Target, a DUF427 domain-containing protein from Paracoccaceae: MTTITIRPAAGSYTIRAKGAILGETSRAVELLEGGRAPVIYVPREDMAMAFLDPSDRQTTCPHKGVASYYSVATPEGRLQDVVWSYENPKPGAEGIKGYLAFYPDVMVQRV

Starting design, a 69-residue minibinder: DLEAIIDFLREKLKEAKTEEDYRDIAAYYFSYSREVFEKFGPNSPEQKQLFAIAKEIARKYKEVKAKSQ

The predicted pose of the binder on its target:
């Protein structure tokens, strides 16, 4: 059985796309799942959400539920489906409800 | 000069009416955010001041987008 742990991520984080800061938070959480590397999730209140466009893409995780995706609009073009969120997570993943996580195209850096 | 950059973005935001206006402001923000990051690094007071404007842009853009639907 896969165990999910969600806990506060220590320190502050910047979220950058194409060199520009799109997020800044001291309230990030990290999700740990089955010995995998922690994934940093950022509250959407600390993101400049206007730069994120909702996508039609969805995926399903058996343990977390349905992930919705966002793309990042930049002056050089669109970073397609590089942000995901669990808007209605399964039990055990409630701690990341509505939080955002990122593919490497978006740099999440502890400061 | 950071204060001049912020004043410029706020003036543009006052004038903005269309989604295209907000996209133009967002492009200015991207350019300035890169510059401030290069000069002052992450977690500087300068970076925090500039990012507050990005959140203002986001709030107003949501209002315009909601009305256009």
């Amino acid at each position: 059985m896969t165990t999910i742990t969600i806990r506060p991520a220590a320190g502050s984080y910047t979220i950058r796309a194409k060199g520009a800061i799109l997020g800044e938070t001291s309230r990030a959480v990290e999700l740990l799942e089955g010995g995998r590397a922690p994934v940093i999730y950022v509250p959407r209140e600390d993101m400049a959400m206007a730069f994120l466009d909702p996508s039609d893409r969805q995926t399903t995780c058996p343990h977390k539920g349905v992930a919705s995706y966002y793309s990042v609009a930049t002056p050089e073009g669109r970073l397609q489906d590089v942000v995901w969120s669990y808007e209605n997570p399964k039990p055990g993943a409630e701690g990341i409800k509505g939080y955002l996580a990122f593919y490497p195209d978006v740099m999440v850096q502890r400061v | 000069d950071l204060e001049a950059i912020i004043d410029f973005l706020r003036e543009k935001l006052k004038e903005a009416k269309t989604e295209e206006d907000y996209r133009d402001i967002a492009a200015y923000y991207f350019s300035y955010s890169r510059e401030v990051f290069e000069k002052f690094g992450p977690n500087s007071p300068e970076q925090k001041q500039l990012f507050a404007i990005a959140k203002e842009i986001a709030r107003k853009y949501k209002e315009v987008k909601a009305k256009s639907q």

The site centered on the target's R16 to E24, two stretches of strand linked by a short loop, and on the neighboring, largely helical E45 to F51. From the binder's second helix, Y29 and S33 hydrogen-bonded to the backbone of target I21, F30 lay against target A20, L22, F51, T74 and P75, and R34 formed a salt bridge with target E76. From the third helix, the binder's own F51 covered target I21 to E24 and A48. All structures and effects described here were computed with a predictive model, and none was measured.

The variant A26F+S33Y+F51L ranked far below the starting design, which remained the parent. No reliable pose was obtained, so only the old contacts offer clues. Small binder side chains facing target F51 and A20 had become aromatic, while the ring over target I21 to E24 had become a smaller leucine. Crowding, lost packing or both could have been responsible.

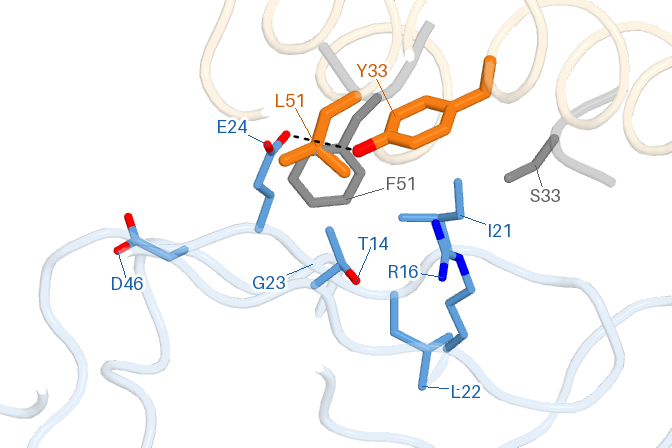
Binder F51L and S33Y near target R16 and I21 to E24, with old side chains in gray, new ones in orange and target residues in blue. Here and below, any dashes link polar atoms that lie close in one sampled model; the text follows the consensus of the predictions, so the two can differ.

A58P was predicted to bind far better and became the parent. The alanine had rested on target A48 and A50, whereas the proline only grazed A50. Nearby, however, binder I57 gained packing against target A50 and F51, and binder R59 against target M49. Proline tends to bend a helix, so it may have helped by repositioning its neighbors.

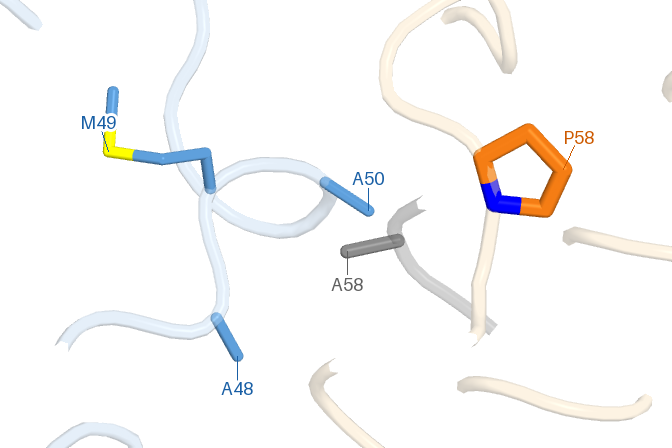
Binder A58P beside target A48, M49 and A50.

With P42L+F51N, predicted binding was sharply reduced. The model could not place this variant with confidence. Binder P42 had touched target V111 from a loop, and binder F51 had covered a broad, mostly nonpolar patch. A small, polar asparagine seems poorly suited to that patch, although the loop substitution may also have contributed.

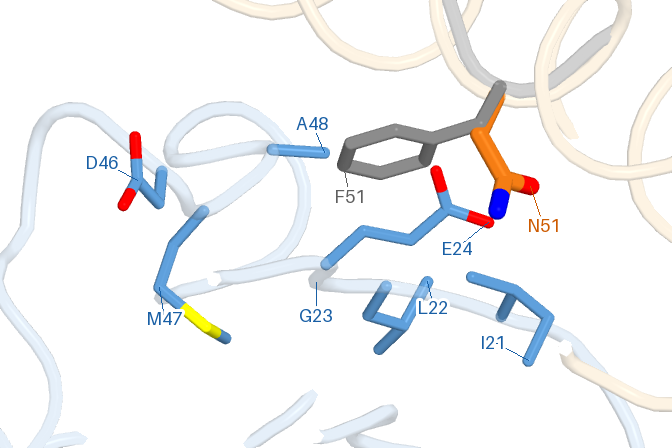
Binder F51N, laid onto the parent's pose, with target I21 to E24 and D46 to A48.

A54P+R59K ranked lower than the parent. The new proline sat more closely against target A48 and F51 than the alanine had, and binder A27 reached target P75. The lysine escaped the arginine's proximity to the like-charged target R44, but also gave up its packing on target M49. That loss, or strain from a second proline in the helix, may have outweighed the gains.

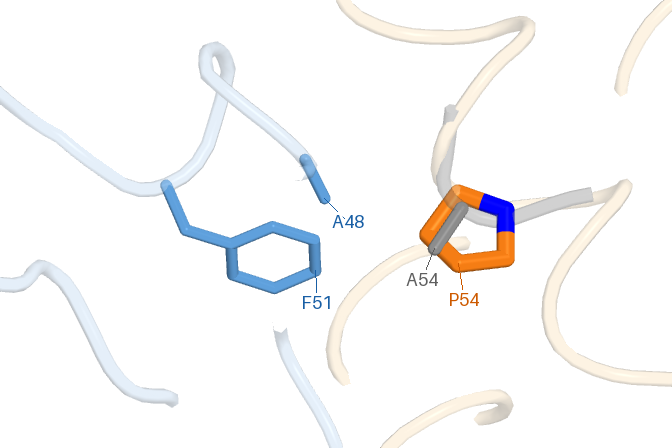
Binder A54P next to target A48 and F51.

Y29W+F30W+F37Q was predicted to bind worse. Both tryptophans found additional target surface, with W30 hydrogen-bonding to the backbone of target A73, and binder Q37 traded packing on target R16 and I21 for contacts with K18 and G19. Yet binder positions 29 and 33 both lost their hydrogen bonds to the backbone of target I21. The larger rings may have displaced the helix from that strand, a cost that new hydrogen bonds elsewhere did not appear to repay.

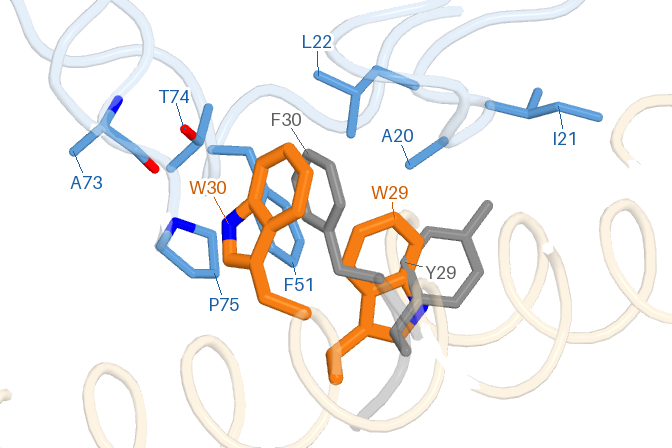
Binder F30W and Y29W among target A20 to L22, F51 and A73 to P75.

Predicted binding improved with S31I+K60D, and both substitutions were carried forward. Neither position made a lasting contact with the target before or after, so the contacts leave this gain unexplained.

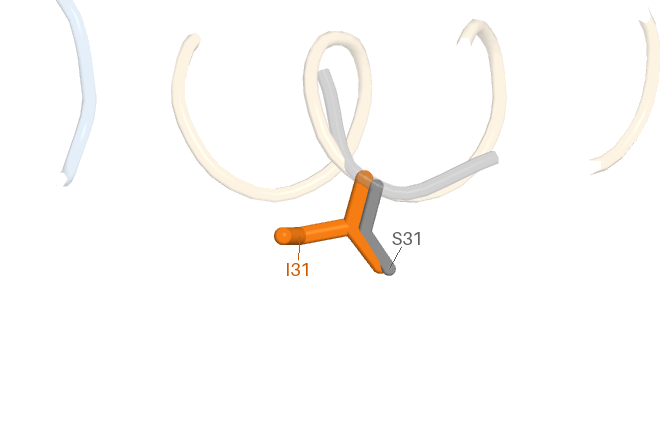
Binder S31I, with no target residue close enough to be drawn.

P58S was predicted to be damaging. The serine packed against target A48 and A50 and hydrogen-bonded to the backbone of M49 and A50, much more than the proline had done. Meanwhile binder I57 left target A50, and binder F30 left target A17 and K18. A residue can evidently enrich its own contacts while the design as a whole slips, perhaps through a small shift in pose.

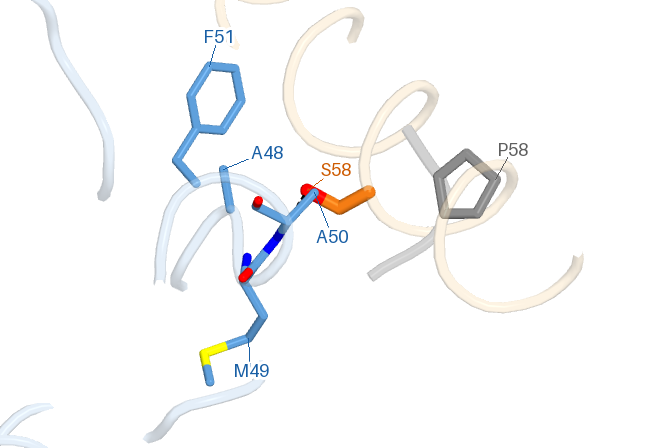
Binder P58S beside target A48 to F51.

F51Y+A54Y ranked far lower. No dependable pose emerged. The first substitution added a hydroxyl to a binder ring already in contact with target I21 to E24, M47 and A48, and the second put a large ring where alanine had just brushed target A48 and F51. There may have been too little room for either.

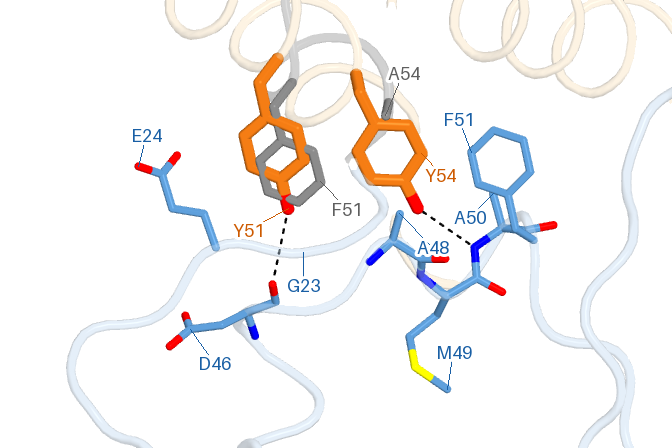
Binder F51Y and A54Y near target G23, E24, D46 and A48 to F51.

For Y29L+S33K, the prediction was much worse binding. The placement of the binder became uncertain. Both original residues had hydrogen-bonded to the backbone of target I21. Leucine has no side-chain group for such a bond, and a long, charged lysine would probably fit poorly where serine had tucked against target A20.

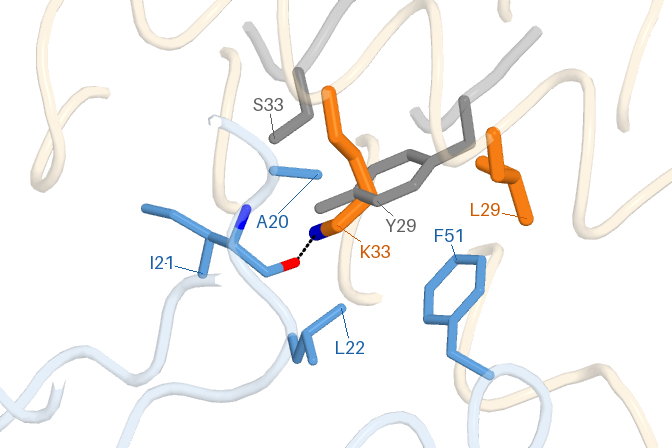
Binder S33K and Y29L facing target A20 to L22 and F51.

R34D+Q47L was predicted to be strongly damaging. Binder R34 had bonded to the backbone of target K18 and paired with target E76. The aspartate did neither, pairing instead with target R16, as did binder E38. Binder L47 still packed on target I21, but binder F51 lost target A48. The charge reversal is the more visible suspect, suggesting that salt bridges are not interchangeable, though it was not tested alone.

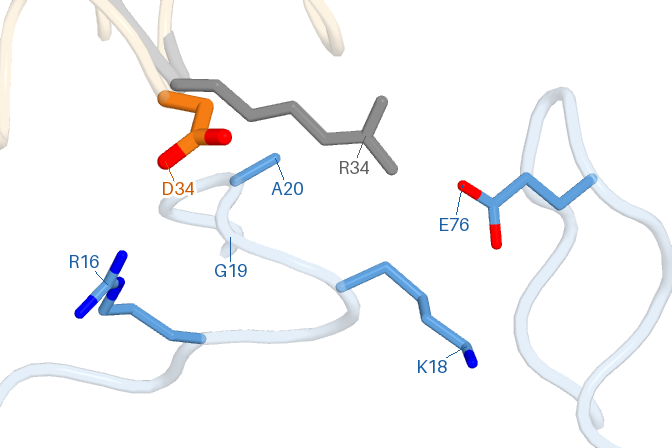
Binder R34D among target R16, K18 to A20 and E76.

D1S+A26M ranked higher and became the new parent. Binder position 1 had no stable contact with the target in either form. The methionine packed on target F51, as the alanine had, and its longer, flexible side chain may have covered that ring more fully. The two substitutions came together, so the credit cannot be assigned.

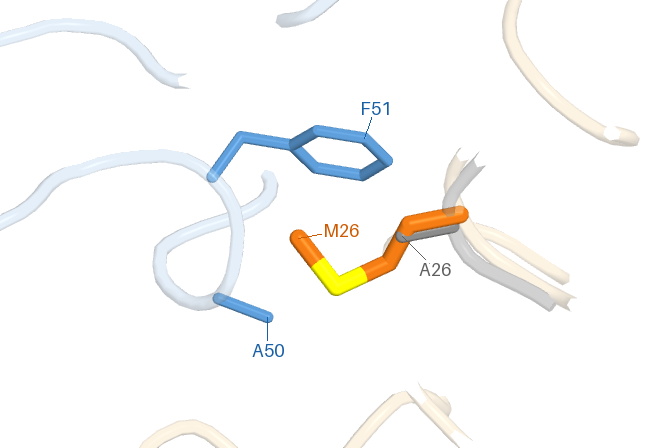
Binder A26M beside target A50 and F51.

N43R+I57D+P58S reduced predicted binding by a wide margin. Binder position 43 kept its contact with target V111, and S58 again bonded to the backbone of target M49 and A50. Binder I57 had packed on target A50 and F51, but the aspartate scarcely reached A50. Binder R59 also left target M49, and binder K62 lost a salt bridge with target D53. Putting a charge beside a nonpolar patch plausibly added to the cost seen earlier for P58S.

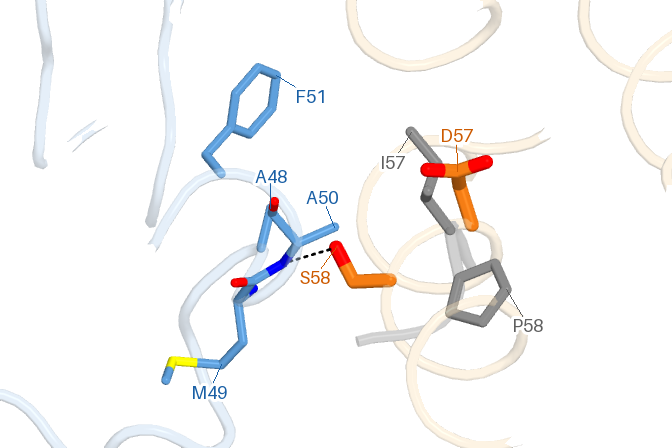
Binder P58S and I57D near target A48 to F51.

F37V+P58S+V64F was predicted to be advantageous, and all three substitutions passed into the parent. Binder V37 kept the phenylalanine's packing on target I21 but not on R16, S58 made its backbone hydrogen bonds, and position 64 remained without a steady target contact. Binder R23 gained a salt bridge with target D53, M26 reached target A50 and R34 reached target A20, while I57 left the interface. Since P58S alone had ranked lower in an earlier parent, its effect probably depended on context, or the other substitutions outweighed it. A smaller residue at 37 may have let the second helix settle differently.

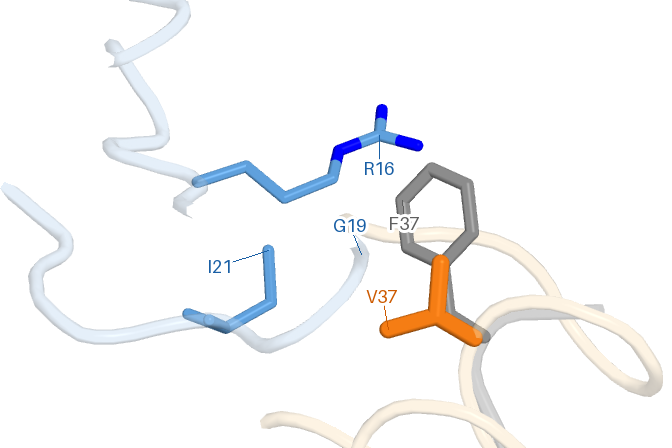
Binder F37V near target R16, G19 and I21.

M26L+S33R+Q47N fell far below the parent in rank. The model found no convincing arrangement of the complex. In the parent, binder M26 had packed on target A50 and F51, and binder Q47 on target I21. Both were shortened, but the most drastic change was arginine in place of the small serine against target A20 and I21, where crowding again seems likely.

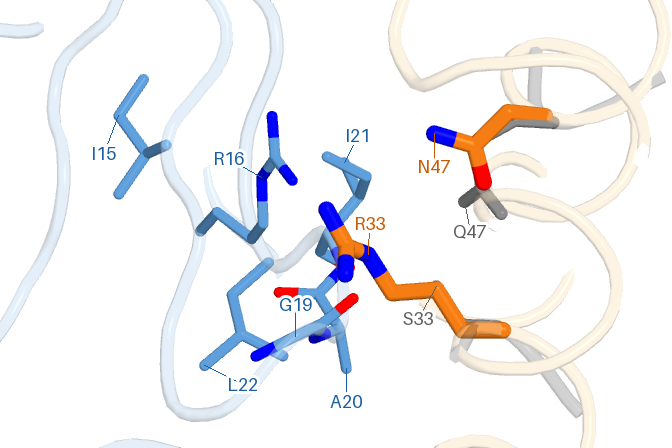
Binder S33R and Q47N, laid onto the parent's pose, with target I15, R16 and G19 to L22.

The model predicted worse binding for M26A+Y29N. Binder A26 still touched target A50 and F51, and N29 still touched target F51, but the tyrosine's hydrogen bond to the backbone of target I21 was gone. A new bond from binder Q47 to target E24 did not rescue the variant. The shorter side chains probably buried less surface, and asparagine, though polar, apparently could not reach the strand.

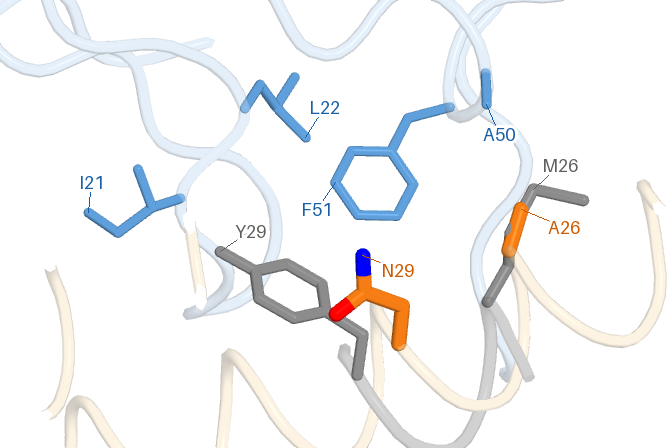
Binder M26A and Y29N facing target I21, L22, A50 and F51.

K55L left predicted binding essentially unchanged, and the parent was kept. The lysine's hydrogen bond to the backbone of target E45 gave way to glancing contacts with E45, M47 and A48. That bond seems to have been worth little, or the light nonpolar contacts made up for it.

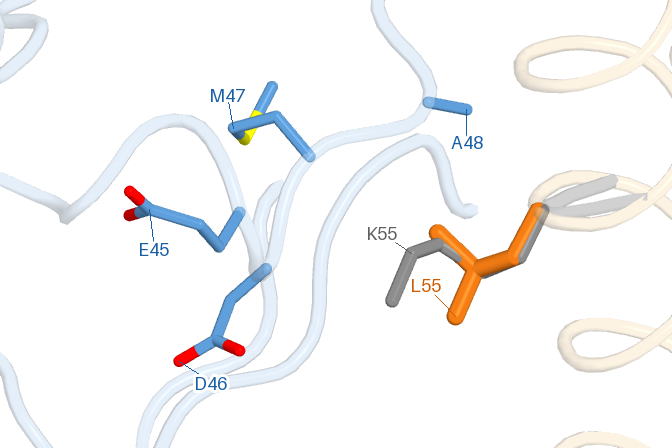
Binder K55L beside target E45 to A48.

Q47M+K55P ranked lower. Binder M47 packed on target I21 as the glutamine had, while P55 had no lasting target contact. Binder F51 lost target A48, and S58 lost its packing on target A48 and A50. Because leucine had been tolerated at 55, distortion of the helix by proline is a better guess than the missing lysine bond, although the methionine may have played a part.

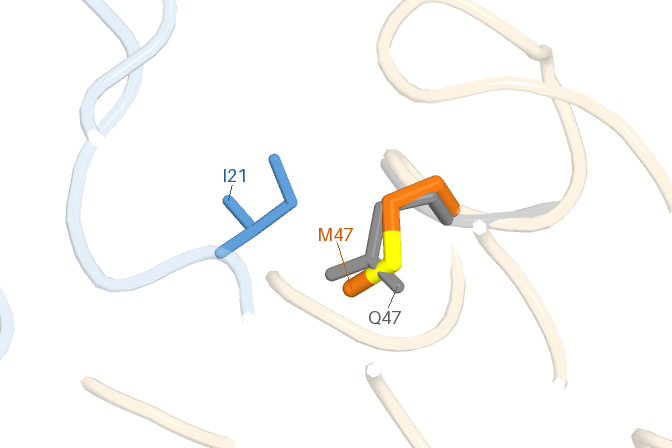
Binder Q47M against target I21.

R23K was predicted to be tolerated, with no clear gain or loss, and was not carried forward. The lysine did not maintain the arginine's salt bridge with target D53. This pairing at the rim presumably contributed little, as is common for salt bridges exposed to water.

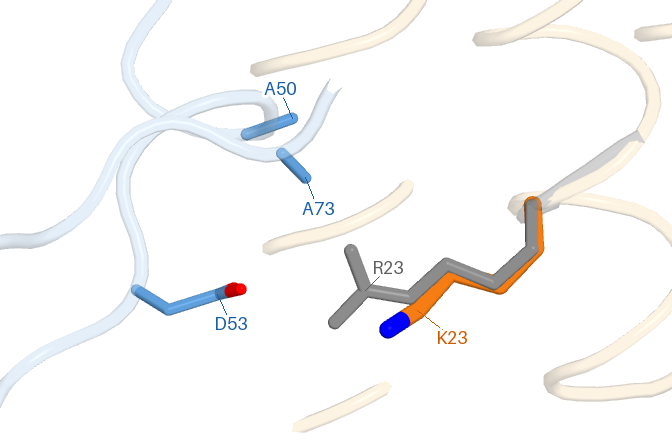
Binder R23K near target A50, D53 and A73.

S33L+P42S was predicted to bind much worse. Binder L33 kept neither the serine's packing on target A20 nor its hydrogen bond to I21, and S42 only skimmed target R16, where the proline had packed. Binder R34 also left target A20, and binder F51 left target A48. Even an uncharged replacement at 33 seemed unable to occupy the serine's place, though a looser loop could share the blame.

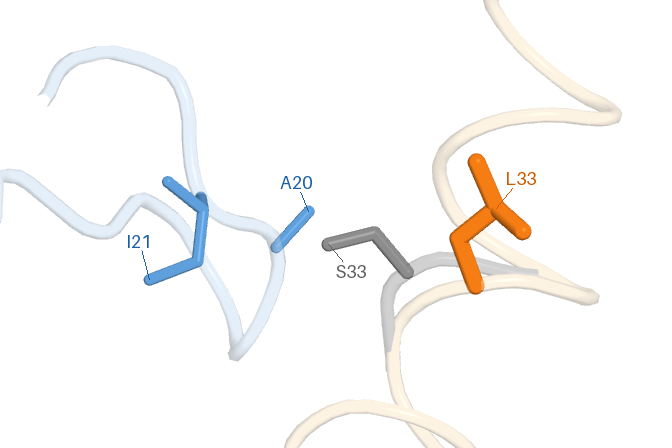
Binder S33L beside target A20 and I21.

The best design overall was the parent produced by F37V+P58S+V64F. It differed from the start by D1S+A26M+S31I+F37V+A58S+K60D+V64F, ranked far higher, and had a confidently predicted interface.

Final sequence: SLEAIIDFLREKLKEAKTEEDYRDIMAYYFIYSREVVEKFGPNSPEQKQLFAIAKEISRDYKEFKAKSQ

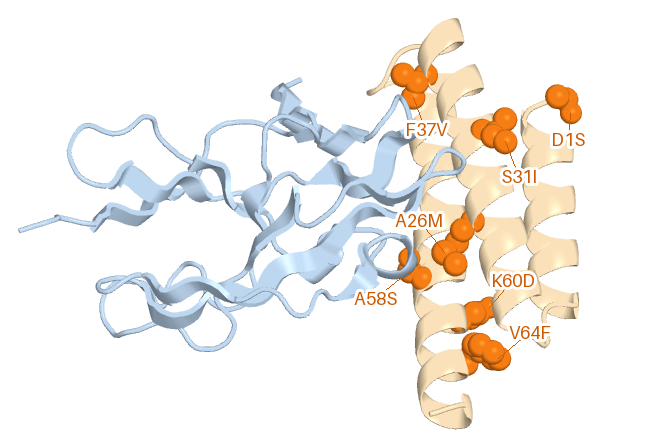
The final complex, with the target in pale blue, the binder in pale orange and side chains that differ from the start as orange spheres.

Taken together, the predictions favored a binder that held the target's A20 to E24 strand with both hydrogen bonds and nonpolar packing. That meant tyrosine at binder position 29 and a small serine at 33 to bond with the backbone of target I21, phenylalanine at 51 to cover target I21 to E24, and phenylalanine at 30 between target L22, F51 and P75. Arginine at 34 suited the backbone of target K18 and the charge of E76. Every variant that altered one of these positions ranked lower, as did those altering P42 or Q47, but each carried several substitutions, so the individual preferences remain inferences.

Around this core, the favored design had methionine at 26 against target A50 and F51, and valine at 37 against target I21. At 58, proline gave the clearest single gain, while serine bonded to the target backbone but ranked higher only in combination. The salt bridge from binder 23 and the hydrogen bond from binder 55 appeared dispensable. The predictions argued against larger side chains at 33, replacing the phenylalanine at 51, acidic residues at 34 or 57, and additional prolines at 54 or 55. Extra contacts were not favored when they came at the expense of the hydrogen bonds to target I21.